Reading an antibody interface on the PCRF domain-containing protein from Nitrospirota

How does an antibody hold a surface that is greasy and charged at once? The target here is the PCRF domain-containing protein from Nitrospirota. Its site pairs helices, bearing acids Asp51 and Asp55, the base Arg54 and the aromatic Trp63, with a loop running from Asp77 to Ser84. A binder must bury the greasy parts without stranding charges. Nothing here is measured in a lab: the structures are modelled, and each effect is called from a prediction model's own rating of the interface. Residues are numbered sequentially along each chain.

Target sequence: MDNEDSNVRQLIGEITALVTALPPALERRAAEIEANGKDSDMVDKLMKGADVMRDSGHVYVTWARHYAGLSEGNTEDINEAEFSV

Starting antibody, VH and VL: VH: EVQLQESGPSLVKPSQTLSLTCSVTGDSITDPFFSWIRKFPGNKLEYMGYIFNRGFRAYHPSLKSRISITRDTSKNQHYLQLSSVTTEDTATYYCANGPGEYWGEGTLVTVSA VL: DIVLTQSPATLSVTPGDSVSLSCRASQSIDFYLHWYQQKSHESPRLLIKYASTLLSGIPSRFSGSGSGTDFTLSINSVETEDFGMYFCQQDYTVSYTFGGGTKLEIK

Predicted structure:
Amino acid sequence: MDNEDSNVRQLIGEITALVTALPPALERRAAEIEANGKDSDMVDKLMKGADVMRDSGHVYVTWARHYAGLSEGNTEDINEAEFSV
Amino acid sequence: EVQLQESGPSLVKPSQTLSLTCSVTGDSITDPFFSWIRKFPGNKLEYMGYIFNRGFRAYHPSLKSRISITRDTSKNQHYLQLSSVTTEDTATYYCANGPGEYWGEGTLVTVSA
Amino acid sequence: DIVLTQSPATLSVTPGDSVSLSCRASQSIDFYLHWYQQKSHESPRLLIKYASTLLSGIPSRFSGSGSGTDFTLSINSVETEDFGMYFCQQDYTVSYTFGGGTKLEIK
Repeated sequence: MDNEDSNVRQLIGEITALVTALPPALERRAAEIEANGKDSDMVDKLMKGADVMRDSGHVYVTWARHYAGLSEGNTEDINEAEFSV
Repeated sequence: EVQLQESGPSLVKPSQTLSLTCSVTGDSITDPFFSWIRKFPGNKLEYMGYIFNRGFRAYHPSLKSRISITRDTSKNQHYLQLSSVTTEDTATYYCANGPGEYWGEGTLVTVSA
Repeated sequence: DIVLTQSPATLSVTPGDSVSLSCRASQSIDFYLHWYQQKSHESPRLLIKYASTLLSGIPSRFSGSGSGTDFTLSINSVETEDFGMYFCQQDYTVSYTFGGGTKLEIK
């Protein structure tokens, strides 16, 4: 298969673009608030939130790509252990 | 702010199971996972595996079925077990939060007859 | 597995020199490359996330650049506290890996 135009790969691409764009948008908003006021607590919350969203979004996208790869026959990379109940 | 501390034996005999505990204080609900990493003599780092807050685990394939990472949420602790150890498992073992901003102090484990 | 090749293995410099450390990935990892410093008898310390984002509290003489397969950590005007090991690490794939390290030592 040369090119998979699956719904999964398309969704991952769209989600990746949005997840990548959100943290900088929050940081820009923090910069606007800082420039227009002195709410340093809100600026700190937005900056920390952008960092958290960047890290969490990255983990999400990385595992999404992993499962897309498994669905296409990729059988290596990691030993997964079942979820605990 | 998150603080991590490893504990366990410093000497283990070949063929035994190495068991380590990571105690976490100041837990961050926003951290997606916690990891075990080791540093061999000669300064080589190996990412051993990680465990998500809901218990899903991911292990580096080179460790095969020898590795188990578990946790006790009521004690805010994560555990590493490495079975059938050899002298090549001698290393300093670290636990870390998912983003890697907080690491424990590390604990040297020597595997020797 | 994604192999991260760091070069040089050892870099000997005099305080005040500016240096660049290389990390090359065996395939594209976009910008999902992180840099750690580890001094003797200490835990690794995260310096830079996502190729170029400097963590709070890290001196501005540190900077990172690159994307895809070729990444660089730069230290402008090395200070005596900067000597030690430097590692790159990728989390682009679920099987996270470290580079072999570069030792920065005093000449």

This antibody is the first template. Each trial makes replacements in the current template, which changes only when a variant is predicted to do better.

Trial 1. Is the VH F56I + Y59F variant, altered twice in CDR-H2, predicted to be a stronger binder than the template?
Result: No, weaker. Phe56 lies against target Trp63, Glu80 and Phe83; Ile56 keeps Trp63 and Phe83. Position 59 shifts its backbone pairing from Asn79 to Glu80, and its side chain from Ala81 to Glu82. Perhaps the smaller Ile fills less space, but the pair cannot be separated. The template stays.

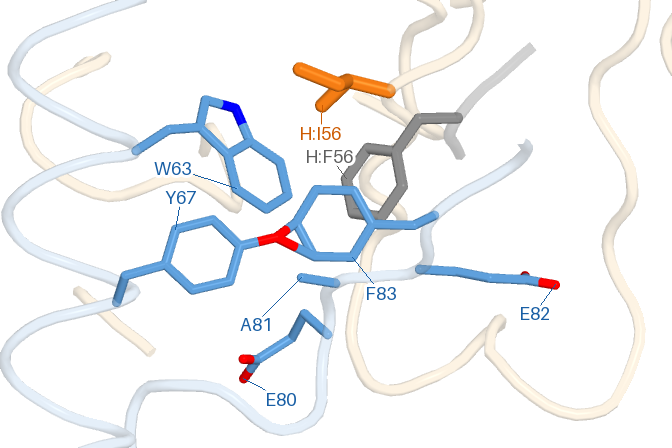
VH F56I near target Trp63, Glu80 and Phe83, with the old side chain gray, the new one orange and the target blue. Here and below, any dashes link polar atoms that lie close in one sampled model; a bond that most other predictions lack is treated as absent in the text.

Trial 2. I hope you don't mind my asking, but is VH Y50L (CDR-H2) + VL Y92V (CDR-L3) expected to reduce how well the binder holds onto the target?
Result: Yes, the hold is reduced. VH Tyr50 rests on Trp63 and hydrogen-bonds to it; Leu50 only grazes Val59. VL Tyr92 covers Arg65 while its backbone hydrogen-bonds there; Val92 has just slight contact with His58 and Thr62. A likely reason is that neither aliphatic side chain replaces the lost aromatic surface. The template stays.

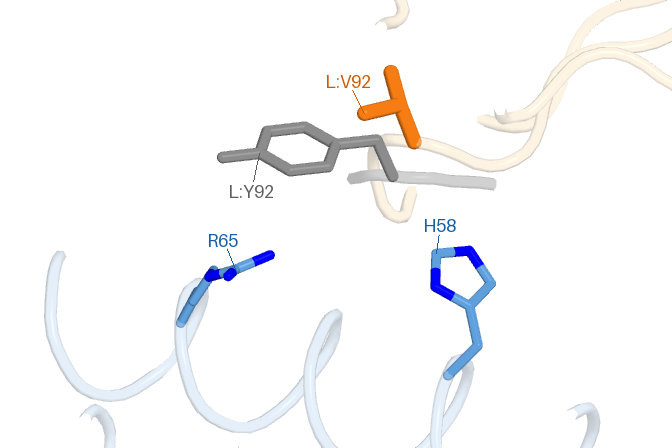
VL Y92V beside target His58 and Arg65.

Trial 3. Classify the predicted effect of VH Y50A + R57K, both in CDR-H2, on interface affinity: enhancing, neutral or detrimental?
Result: Detrimental, by a large margin. Before the change, Tyr50 engages Trp63, while Arg57 lies on Ala81, pairs with it through the backbone, and hydrogen-bonds to Ser84 and the backbone of Glu82. The variant's modelled pose is too uncertain to read new contacts from. Ala is far smaller than Tyr, which may cost contact with Trp63; the share due to Lys57 is unknown. The template stays.

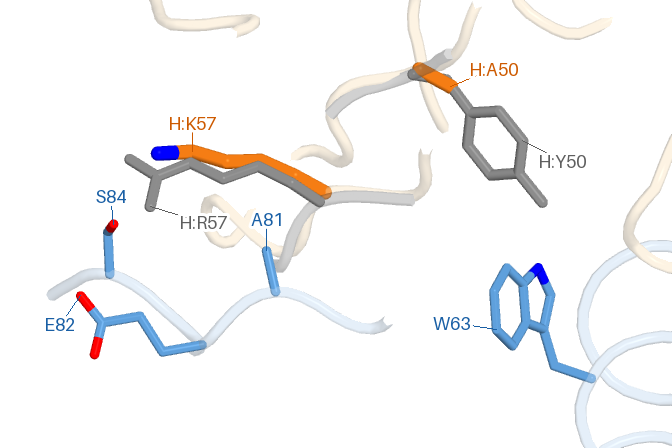
VH Y50A and R57K near target Trp63, Ala81, Glu82 and Ser84.

Trial 4. If you can, please tell me: with VH F56L (CDR-H2) + VL D91L (CDR-L3), is the binder predicted to become less sticky toward the target?
Result: No, about equally sticky. Leu56 keeps Trp63 and Phe83 but gives up Glu80. Asp91 hydrogen-bonds to His58 through both backbone and side chain; Leu91 loses those bonds, yet its backbone still reaches Thr62. Leu remains greasy at position 56, which may be why little changes. The template stays.

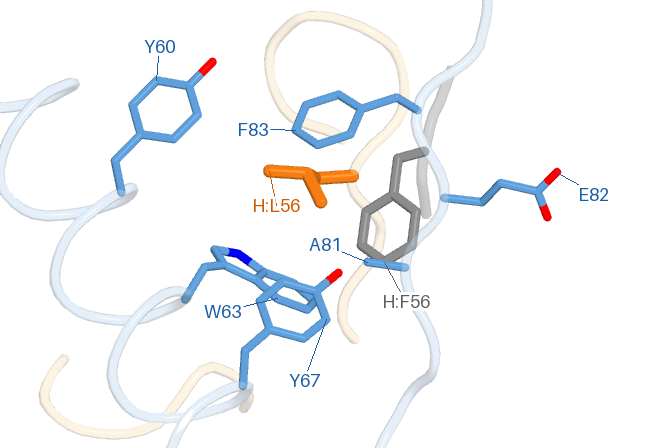
VH F56L near target Trp63, Glu82 and Phe83, with the old binder laid onto the new pose.

Trial 5. Is VL V94D + S95P, side by side in CDR-L3, predicted to strengthen or weaken the complex with the target?
Result: It weakens it, greatly. Val94 nestles among Thr62, Trp63, His66 and Ile78, and the Ser95 side chain hydrogen-bonds to the backbone of Asp77. No reliable pose emerges for the variant. Asp probably suits that largely greasy pocket badly, and Pro has no hydroxyl to replace Ser's. The template stays.

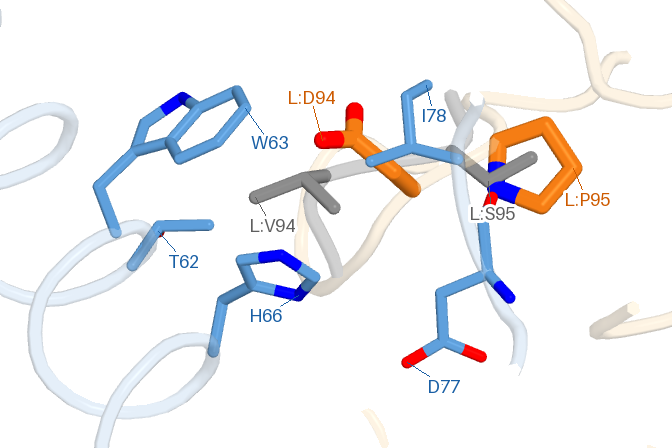
VL V94D and S95P near target Trp63, His66, Asp77 and Ile78, laid onto the earlier pose.

Trial 6. Would the VH F56I (CDR-H2) + VL D91S (CDR-L3) variant be expected to bind the target less well than the template?
Result: No, it would bind better. Ile56 keeps Trp63 and Phe83, loses Glu80 and gains a backbone pairing with Glu82. Ser91 gives up the bonds to His58 but keeps its backbone bond to Thr62. The contacts alone do not explain the gain, and neither replacement can claim it. Ile56 and Ser91 enter the new template.

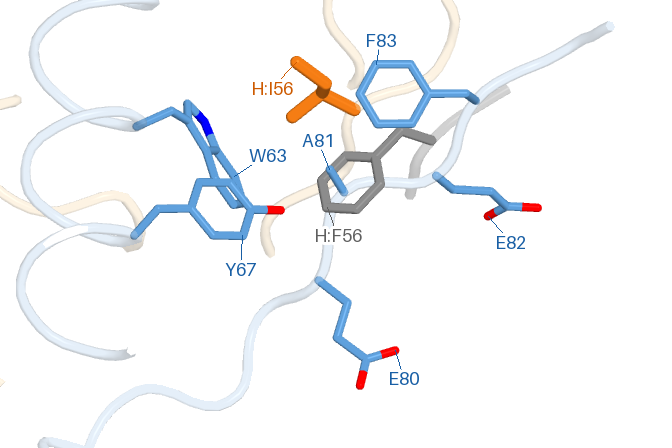
VH F56I near target Trp63, Glu82 and Phe83.

Trial 7. Is the VH F52W (CDR-H2) + VL V94I (CDR-L3) variant predicted to be a stronger binder than the template?
Result: No, roughly equivalent. Phe52 touches Ser56, Val59 and Tyr60; Trp52 trades Ser56 for Trp63. Ile94 keeps Thr62, Trp63 and His66 but leaves Asn79. Each replacement preserves the character of its side chain, aromatic or aliphatic, which plausibly explains the tie. The template stays.

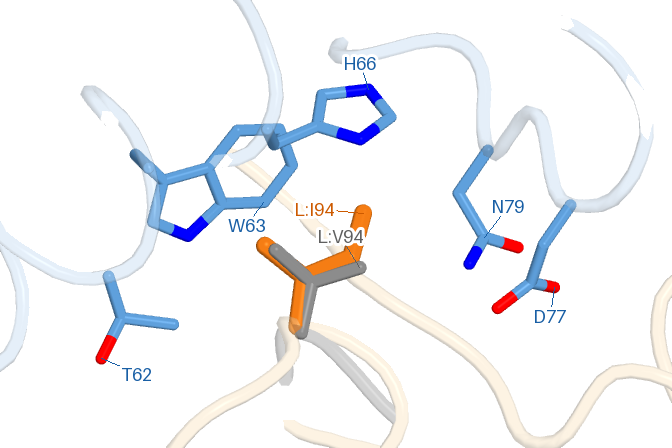
VL V94I near target Thr62, Trp63, His66 and Asn79.

Trial 8. I hope you don't mind another: is VL Y32R (CDR-L1) + S91A (CDR-L3) predicted to reduce how well the binder holds on?
Result: Yes, the hold is reduced. Tyr32 lies on His58 and hydrogen-bonds to it. Arg32 keeps that bond but now sits against Arg65, and the two positive charges probably repel. Ala91 retains the backbone bond to Thr62. The template stays.

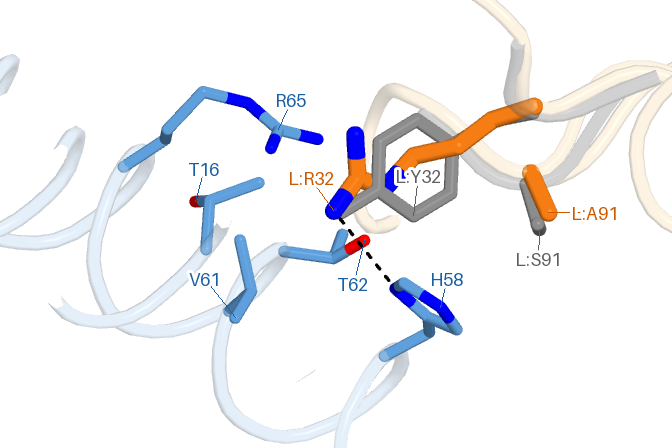
VL Y32R and S91A near target His58, Thr62 and Arg65.

Trial 9. Classify the expected effect of VL S91T + Y92Q, neighbours in CDR-L3, on affinity: enhancing, neutral or detrimental?
Result: Detrimental, and strongly so. The backbone bond at 91 moves from Thr62 to His58. Tyr92 loses its backbone bond to Arg65 and its cover over that residue, leaving Gln92 with only glancing contacts. Gln lacks an aromatic ring, a plausible part of the cost. The template stays.

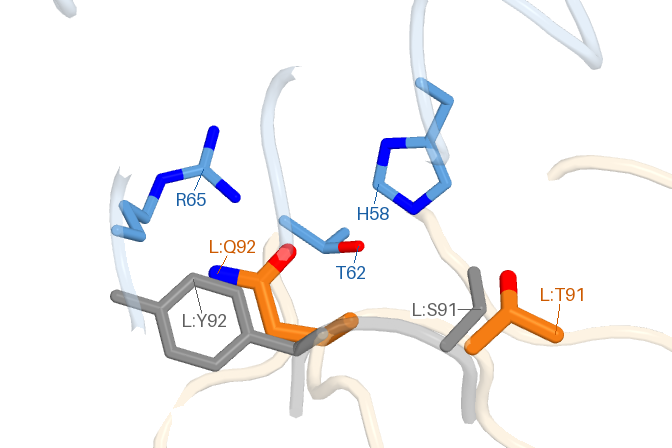
VL S91T and Y92Q near target His58, Thr62 and Arg65.

Trial 10. Please tell me, if you can: with VH P32G (CDR-H1) + R54G (CDR-H2), is the binder predicted to become less sticky?
Result: No, it becomes stickier. Position 32 has no lasting target contact before or after. Arg54 bonds to Ser84 through its backbone; Gly54 loses those bonds and only brushes Glu82, Phe83 and Ser84. Neighbouring VH Gly55 gains a backbone pairing with Glu82. These contacts do not clearly explain the gain, which belongs to the pair. Gly32 and Gly54 join the template.

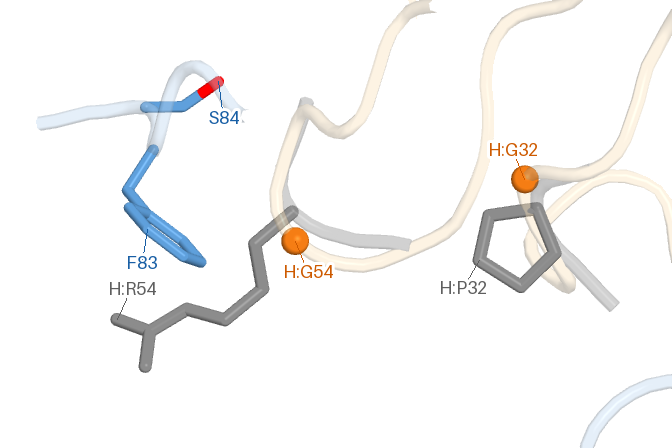
VH P32G and R54G near target Phe83 and Ser84.

Trial 11. Is VH F52V (CDR-H2) + VL V94S (CDR-L3) predicted to strengthen or weaken the complex?
Result: It weakens it, greatly. Val52 loses Ser56 and Tyr60 and hardly meets Val59. Ser94 keeps Trp63 and adds hydrogen bonds to Asp77 and Asn79, but leaves Thr62 and His66. Both side chains are smaller, so lost greasy contact probably outweighs the new bonds. The template stays.

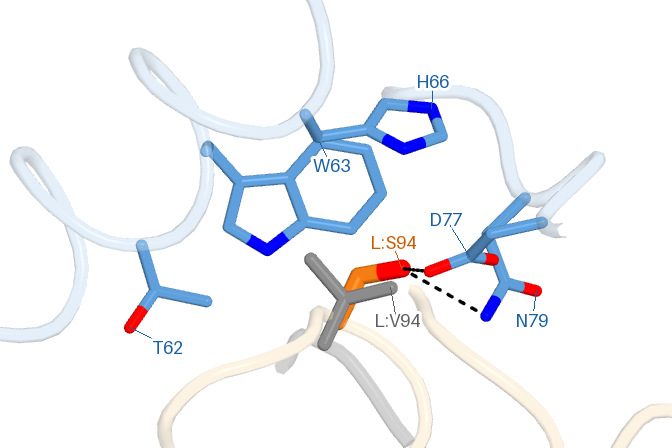
VL V94S near target Trp63, His66, Asp77 and Asn79.

Trial 12. Would the VL Y50R (CDR-L2) + Y92E (CDR-L3) variant be expected to bind less well than the template?
Result: Yes, far less well. Tyr50 covers Arg54 and His58 and hydrogen-bonds to Asp55; Arg50 forms salt bridges with Asp51 and Asp55 but crowds the like-charged Arg54. Glu92 gains a salt bridge to Arg65 and a hydrogen bond to His58. On paper these look attractive, so the contacts do not explain the size of the loss. The template stays.

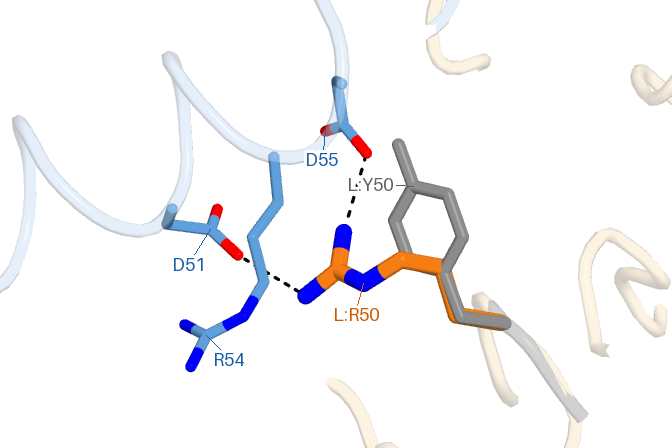
VL Y50R near target Asp51, Arg54 and Asp55, with the old binder laid onto the new pose.

Trial 13. Is the VH S28Q (CDR-H1) + VL Y32W (CDR-L1) variant predicted to be a stronger binder than the template?
Result: No, weaker. VH position 28 has no lasting target contact either way. Trp32 still covers His58 and Arg65 and adds Val61, but loses Tyr's hydrogen bond to His58, a plausible cost. The template stays.

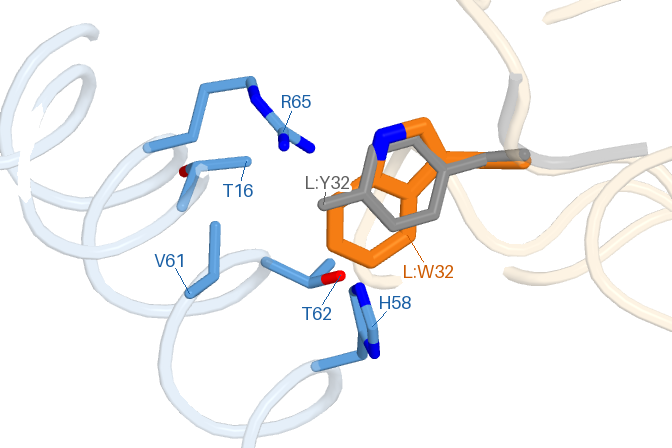
VL Y32W near target His58, Val61 and Arg65.

Trial 14. Might VH F33R (CDR-H1) + F52Y (CDR-H2) be predicted to reduce the binder's hold?
Result: No, the hold is essentially unaffected. Phe33 rests on Val59; Arg33 makes only faint contact with Asp55 and Val59. Tyr52 keeps Val59 but leaves Ser56 and Tyr60. Tyr remains aromatic, which may help position 52 tolerate the change. The template stays.

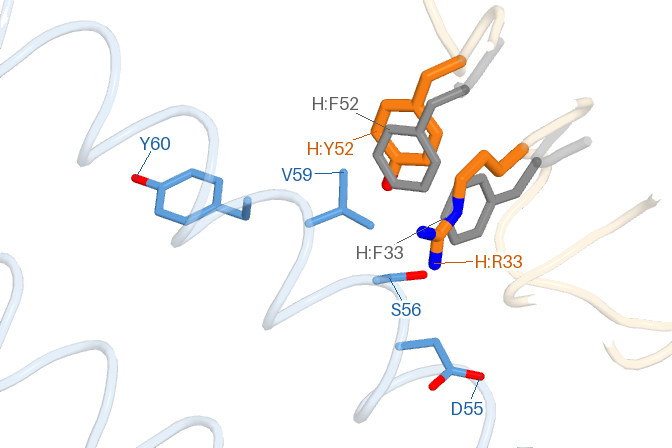
VH F33R and F52Y near target Asp55, Ser56, Val59 and Tyr60.

Trial 15. Classify the predicted effect of VL F31M (CDR-L1) + V94A (CDR-L3): enhancing, neutral or detrimental?
Result: Detrimental, by a large margin. Phe31 touches Thr16 and His58; Met31 holds no steady contact. Ala94 keeps Trp63 but loses Thr62, His66 and Asn79, probably because it is too small to reach them all. The template stays.

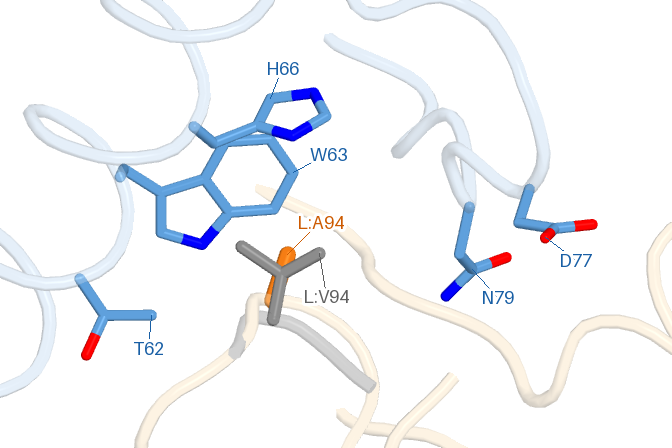
VL V94A near target Thr62, Trp63, His66 and Asn79.

The overall best is therefore the trial 10 design, carrying VH P32G + R54G + F56I and VL D91S. It is predicted to bind far better than the starting antibody.

Final antibody, VH and VL: VH: EVQLQESGPSLVKPSQTLSLTCSVTGDSITDGFFSWIRKFPGNKLEYMGYIFNGGIRAYHPSLKSRISITRDTSKNQHYLQLSSVTTEDTATYYCANGPGEYWGEGTLVTVSA VL: DIVLTQSPATLSVTPGDSVSLSCRASQSIDFYLHWYQQKSHESPRLLIKYASTLLSGIPSRFSGSGSGTDFTLSINSVETEDFGMYFCQQSYTVSYTFGGGTKLEIK

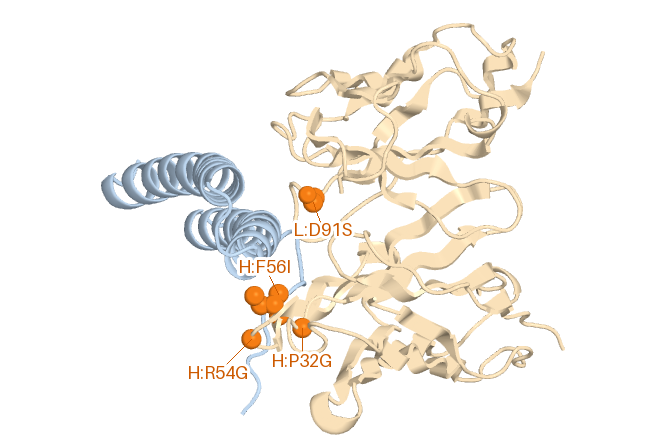
The whole final complex, target pale blue and binder pale orange, with the side chains that differ from the start as orange spheres.

What, then, does this target want from a binder? The predictions favor a compact aliphatic side chain at VL 94, against Thr62, Trp63 and His66: Val and Ile serve, while Asp, Ser and Ala each appear in a much weaker pair. They favor an aromatic at VH 52, where Phe, Trp and Tyr hold up and Val does not. Tyr is the safest choice at VH 50, facing Trp63, and at VL 32, 50 and 92, around His58, Arg54 and Arg65; every replacement tried there comes with a loss. At VH 56, Ile or Leu can stand in for Phe, though the outcome varies with the partner. At VL 91, Ser belongs to the best design, and its backbone bond to Thr62 matters more to note than its side chain. Gly at VH 32 and 54 is favored only as a pair. Avoid shrinking the greasy contacts, and avoid placing a positive charge beside Arg54 or Arg65. Because the replacements came in pairs, these lessons remain inferences about positions, not proofs.